Scientist: The target is a histidine phosphatase family protein from a Saprospiraceae bacterium.

Target sequence: MREIYLIRHAKSSWEFTSIPDIDRPLNQRGLRDAKVMAKYLNKNGVKLDALVVSPAKRALMTASFFVDILAPEKFITDKKLYLADTDSIYNVLFGLDENWHSVGMIGHNPGFTMFANDFADKLIDNVPTTGIVHLSSSAASWAEVDTSNTKLMHFWTPKKILR

Starting minibinder: QELSKTERKVIMRKKINNELAKLAKILAEAGISSEESLKIFRKNGKKYSKLWKSIFGDDDDDDDGDDNYGYLDVFAYYLKRL

Here is the predicted structure of the unmutated complex.
């Protein structure tokens, strides 16, 4: 089985109105939630062969908690994940190393919500910041992942975990 | 056939996203850069966040106001494609 963890970046700051969008950092809640969600995956025994991350500062800052806590074997940035549409998300997925079987991807809405809904039995209105969508695929290769062989297994959010 | 609460939210979100896409196109046609367009929307972010919360109110992380800035990610998404 091939495991995919779609992670929307944590909550970002809007204090800095003059900086480019790609440079926006996390806010304090984003820092808290990123740590909480990385710890949650670790507590549930999630192991990542790779973490593939949008180059946006908010995504990289989110990723640092997952790197620190989960210690994925590989960490790479991929500019195709920056504000990606569903086609770009598939293109990243199709190019993954075939030796990887469990991969985290850190990116953005609306693309992550739209992509997750390809595999959801019940429609997801919105993947919130630091929300994690777990997909499991029986595909023989990353390039063969599609709706016929892939199922949404879990949808985890900071709010539901912190209750 | 009657739509569920979630299906109505998905439909409404799609409609709003379409209007954001139209606005992004209009601003680009007016010669306003993508970053300047985002700066304008950031300056009014709290007002728009409050409006979005009133529409979508059951967001899982809406208890501090920052979640309703999700429309800005949608707006940036459409600006990038121009």
């Amino acid at each position: 089985m091939r495991e995919i963890y779609l992670i929307r970046h944590a909550k970002s700051s809007w204090e800095f109105t003059s900086i480019p969008d790609i440079d926006r950092p996390l806010n304090q809640r984003g820092l808290r939630d990123a740590k909480v969600m990385a710890k949650y995956l670790n507590k549930n025994g999630v192991k990542l062969d790779a973490l593939v991350v949008s180059p946006a500062k908010r995504a990289l800052m989110t990723a640092s908690f997952f790197v620190d806590i989960l210690a994925p074997e590989k960490f790479i940035t991929d500019k195709k994940l920056y504000l990606a549409d569903t086609d770009s998300i598939y293109n990243v997925l199709f190019g993954l190393d075939e030796n990887w079987h469990s991969v985290g991807m850190i990116g953005h809405n609306p693309g992550f919500t739209m992509f997750a809904n390809d595999f959801a039995d019940k429609l997801i209105d919105n993947v919130p910041t630091t929300g994690i969508v777990h997909l499991s695929s029986s595909a023989a290769s990353w390039a063969e992942v599609d709706t016929s062989n892939t199922k949404l297994m879990h949808f985890w959010t900071p709010k539901k975990i912190l209750r | 056939q009657e739509l569920s609460k979630t299906e109505r939210k998905v439909i409404m979100r799609k409609k709003i996203n379409n209007e954001l896409a139209k606005l992004a196109k209009i601003l680009a046609e007016a010669g306003i850069s993508s970053e300047e367009s985002l700066k304008i929307f950031r300056k009014n972010g709290k007002k728009y966040s409050k409006l979005w919360k009133s529409i979508f109110g059951d967001d899982d992380d809406d208890d501090d106001g920052d979640d309703n800035y999700g429309y800005l990610d949608v707006f940036a998404y459409y600006l990038k494609r121009l």

Colleague: All structures and binding changes here are computed predictions, not experimental observations.

Scientist: What do Y77F and R81Q do in the binder's third helix?

Colleague: Predicted binding is essentially unchanged. Phe77 keeps the tyrosine's packing against target Ala84, Asp85 and Pro110 and adds Leu83, so the hydroxyl seems dispensable. Gln81 loses the salt bridge to target Asp85 but still hydrogen-bonds to Leu83's backbone. The starting design remains the reference.

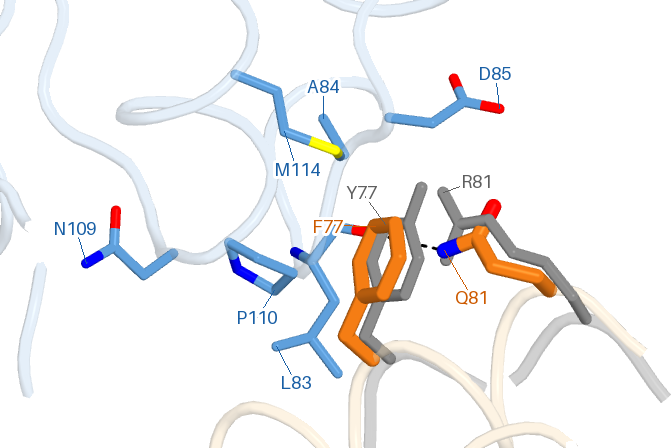
Y77F and R81Q near target Leu83, Asp85 and Pro110, with old side chains gray, new ones orange and target residues blue. These views use one predicted model apiece and draw its polar contacts as dashes; the text follows the consensus of the predictions, so the two can differ.

Scientist: How about R42I, D64L and Y69F?

Colleague: They are predicted to impair binding severely, leaving no reliable pose. In the reference, Arg42 in helix 2 pairs with target Asp21, loop residue Asp64 pairs with target Lys11, and Tyr69 rests against target Trp14. Hydrophobic replacements cannot make those salt bridges, which may explain the loss.

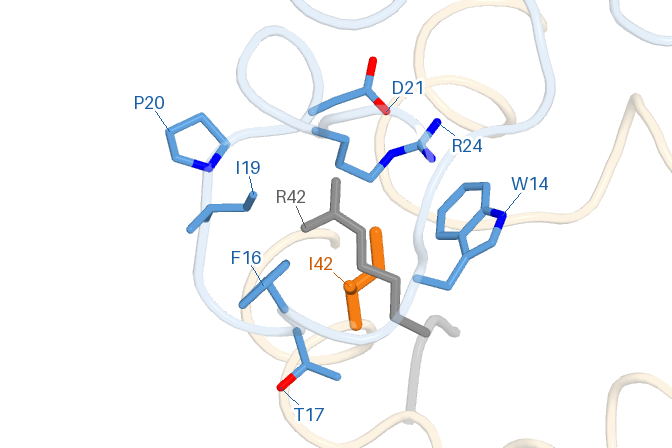
R42I, overlaid on the reference pose, near target Trp14, Thr17 and Asp21.

Scientist: And F56V, A76S and R81Y?

Colleague: Expected binding stays about level. Binder position 56 has little contact either way, and Ser76 meets target Leu83 as alanine does. Tyr81 trades the salt bridge with target Asp85 for a hydrogen bond to its backbone, keeping the one to Leu83.

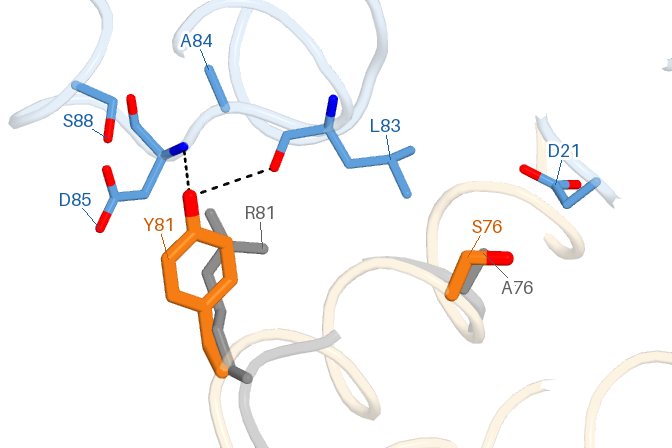
R81Y and A76S near target Leu83, Ala84 and Asp85.

Scientist: What about V74F with R81K?

Colleague: This variant is expected to be a weaker binder. Lys81 keeps the salt bridge to target Asp85 but loses the backbone hydrogen bond. Phe74 reaches target Asn109 as well as Pro110, while binder Asp73 loses target Arg58. The larger ring may disturb its neighbor.

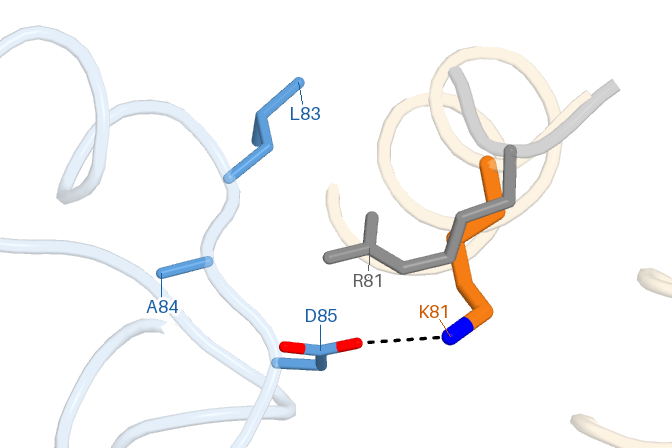
R81K beside target Leu83, Ala84 and Asp85.

Scientist: What happens with D61A, G70Y and V74L?

Colleague: They are predicted to destabilize the complex. Ala61 gives up the aspartate's light contacts with a largely basic target patch, Tyr70 only grazes target Asn126, and Leu74 still meets target Pro110. Both variants enlarging Val74 fare worse, though neither isolates that mutation.

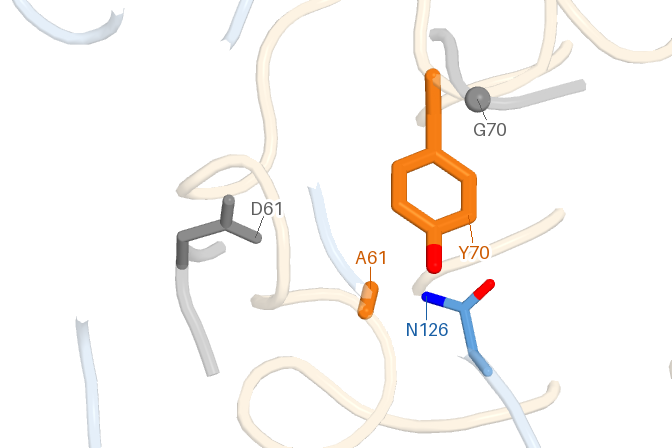
D61A and G70Y near target Asn126, with the old binder overlaid on the new pose.

Scientist: And R42G, D61S, D66N and Y77R?

Colleague: A much weaker binder is expected, with no dependable pose. Glycine removes the side chain that reaches target Trp14 and Asp21, the binder's loop loses negative charge near target Lys11, and arginine replaces the ring against target Pro110. Any could contribute.

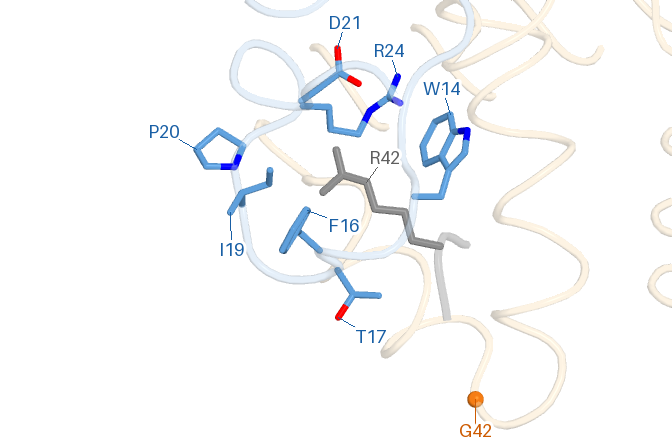
R42G, overlaid on the reference pose, near target Trp14, Ile19 and Asp21.

Scientist: Suppose Y77R comes with D60S and D67F instead?

Colleague: Again the mutations are predicted to impair binding sharply, and no convincing pose emerges. Binder Asp60 and Asp67 only brush the target, so losing Tyr77's aromatic packing is a plausible cause, although reduced loop charge could also matter.

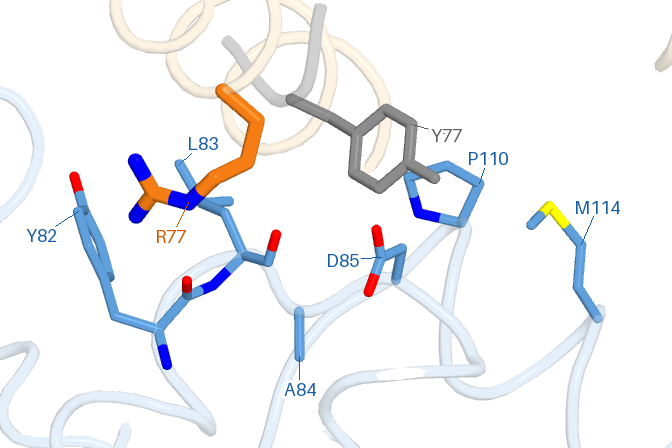
Y77R, overlaid on the reference pose, near target Ala84, Asp85 and Pro110.

Scientist: What of T6D, K9E, R42M and D67S?

Colleague: The set is predicted to destabilize the complex. In helix 1, Asp6 gains a salt bridge to target Lys122, but Glu9 puts negative charge beside target Asp125. Met42 still lies against target Trp14 and Thr17, without arginine's polar bonds. The pose shifts, and binder Glu35 loses target Pro20 and Asp21.

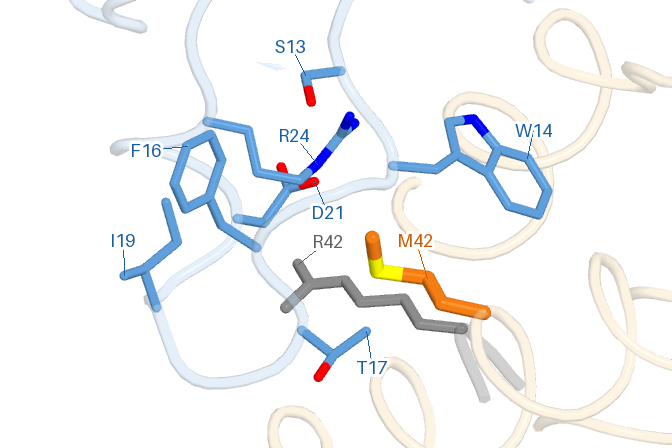
R42M near target Trp14, Thr17 and Arg24.

Scientist: How do R13M and R81Q fare?

Colleague: They have no appreciable predicted effect. Both arginines' salt bridges disappear, to target Asp125 and Asp85 respectively. Binder Lys9 now pairs with Asp125, perhaps compensating, and Gln81 retains the bond to target Leu83's backbone.

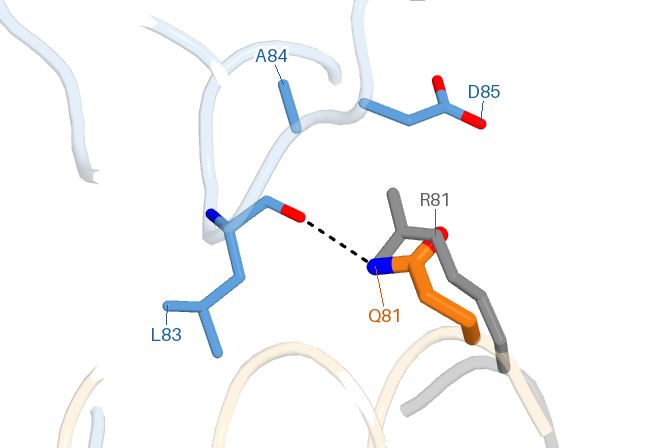
R81Q beside target Leu83, Ala84 and Asp85.

Scientist: And L38Y, R42H, D59L and D73Y?

Colleague: These are predicted to destabilize the complex greatly, with no credible pose. In the reference, binder Asp73 pairs with target Arg8, Arg24 and Arg58 and hydrogen-bonds to His9. Tyrosine cannot balance that positive charge. Binder Leu38 and Arg42, both touching target Asp21, change too, so the cause is unresolved.

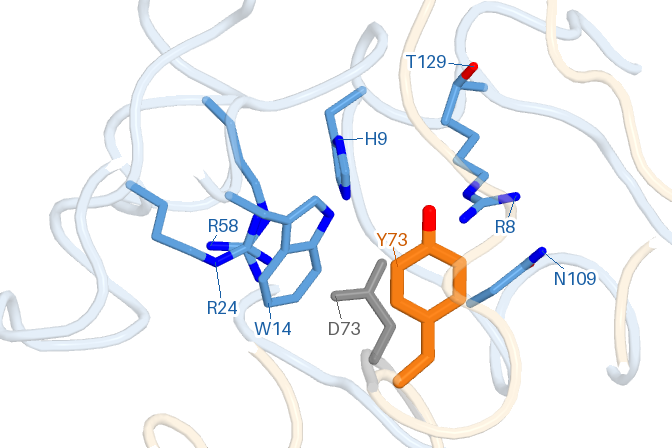
D73Y, overlaid on the reference pose, near target Arg8, His9, Arg24 and Arg58.

Scientist: What if D73Y is paired with just R81M?

Colleague: That too is expected to be a far weaker binder, without a trustworthy pose. Other variants tolerate replacing binder Arg81, so the missing carboxylate at 73 is the likelier cause, though methionine also cannot form the hydrogen bond those replacements keep.

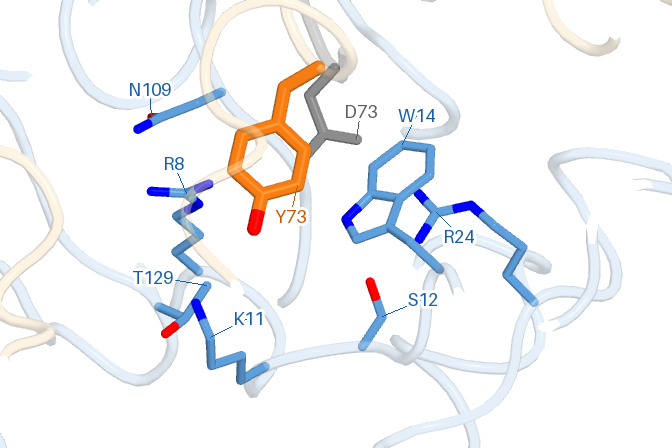
D73Y near target Arg8, Trp14 and Arg24.

Scientist: How about R42K, D60E, D73E and Y77F?

Colleague: Together they are predicted to improve binding, and this becomes the reference. The longer Glu73 keeps target Arg8, Arg58 and His9, drops Arg24, and reaches His108 and Leu83. Glu60 settles against target Lys159, Phe77 preserves the aromatic packing, and Lys42 retains target Trp14 but not the Asp21 salt bridge. Extra acidic reach may help, but no mutation is isolated.

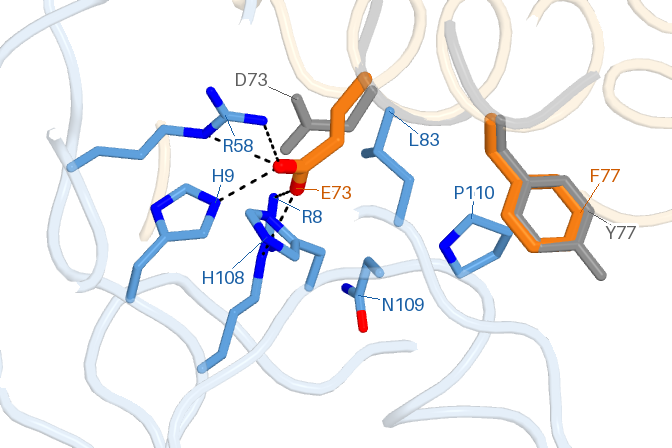
D73E and Y77F near target Arg8, His9, Arg58, His108 and Pro110.

Scientist: What do E29D and S34M add?

Colleague: The pair is predicted to stabilize the complex and is carried forward. Binder position 29 stays off the interface, and Met34 just grazes target Asp21 and Tyr82. Binder Asp66 gains a salt bridge to target Arg29, so any benefit may be indirect.

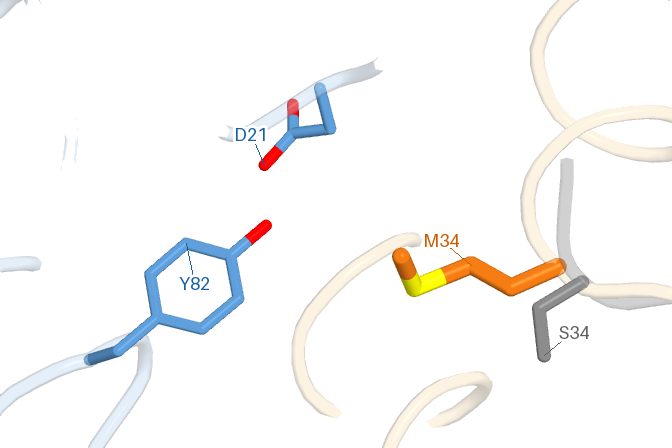
S34M near target Asp21 and Tyr82.

Scientist: And D58P with F75L?

Colleague: A stronger binder is expected, making this the new reference. Neither position holds a lasting target contact before or after, so direct contacts don't explain it. Proline may restrain the binder's loop, where Asp63 now pairs with target Lys159.

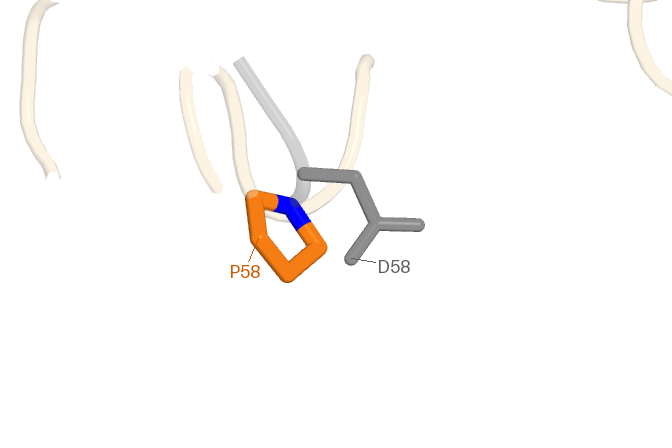
D58P, with no target residue close enough to draw.

Scientist: What about K42E and A76N?

Colleague: They are predicted to impair binding heavily, so the reference stands. Glu42 still touches target Trp14 but loses lysine's hydrogen bond to its backbone, and negative charge may sit poorly near target Asp21. Asn76 gains a hydrogen bond to Asp21, while binder Glu35 loses its packing there.

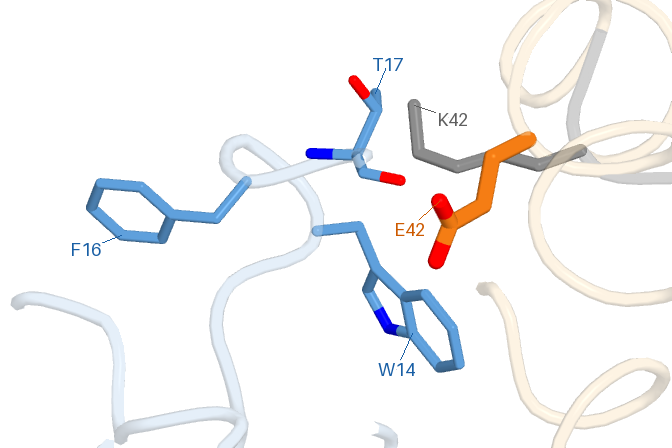
K42E near target Trp14, Phe16 and Thr17.

Scientist: And T6H, K9N, E35K and E73W?

Colleague: The variant is expected to be a much weaker binder, with no reliable pose. Tryptophan removes the carboxylate engaging target Arg8 and His9, echoing the tyrosine variants. Binder Lys9's contact with target Asp125 and Glu35's with Pro20 and Asp21 are also at stake.

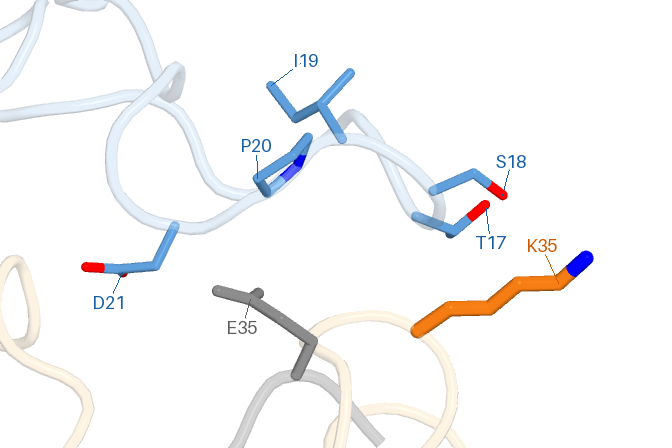
E35K, overlaid on the reference pose, near target Pro20 and Asp21.

Scientist: What happens with E35D, D64P and D67P?

Colleague: They are predicted to improve binding and are kept. Asp35 preserves the contact with target Pro20 and the hydrogen bond to Asp21's backbone. Pro64 forfeits salt bridges to target Arg29 and Arg32, and Pro67 still skims Lys11. However, binder Asp61 now pairs with Arg29 and Asp63 with Lys11, suggesting the prolines help position the remaining acids.

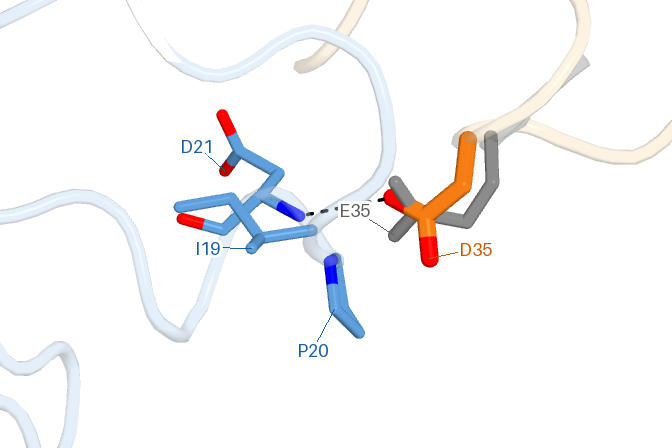
E35D beside target Ile19, Pro20 and Asp21.

Scientist: Which design is best overall?

Colleague: That one, which is expected to be a far stronger binder than the start: QELSKTERKVIMRKKINNELAKLAKILADAGISMDESLKIFKKNGKKYSKLWKSIFGPDEDDDPGDPNYGYLEVLAFYLKRL

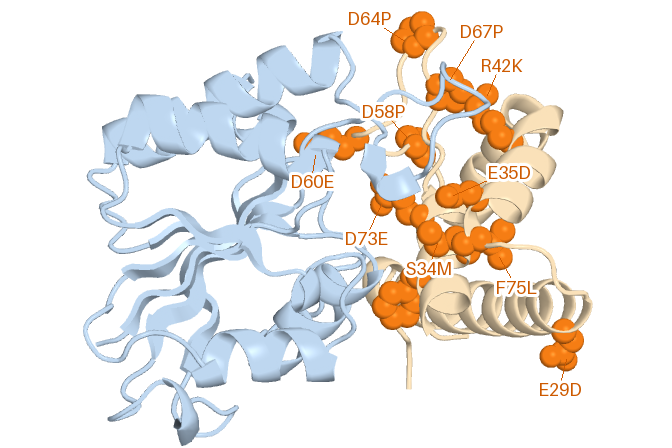
The final complex, with the target pale blue, the binder pale orange and changed side chains as orange spheres.

Scientist: So what does this target want from a binder?

Colleague: The predictions favor a carboxylate at binder position 73, glutamate in the best design, facing target Arg8 and His9. They also favor loop acids at 60, 61, 63 and 66 along the basic surface of target Lys11, Arg29 and Lys159, with prolines at 58, 64 and 67.

Around these, they favor an aromatic ring at 77 against target Pro110, lysine or arginine at 42 beside Trp14, and an acid at 35 by Pro20. Binder Tyr69 and Leu72 also cover Trp14, and Lys9 and Arg13 face target Asp125. Position 81 tolerates side chains that keep the hydrogen bond to target Leu83's backbone.

The features to avoid, all inferred from combined mutations, are aromatics at 73, arginine at 77, extra bulk at 74, and uncharged or acidic residues at 42.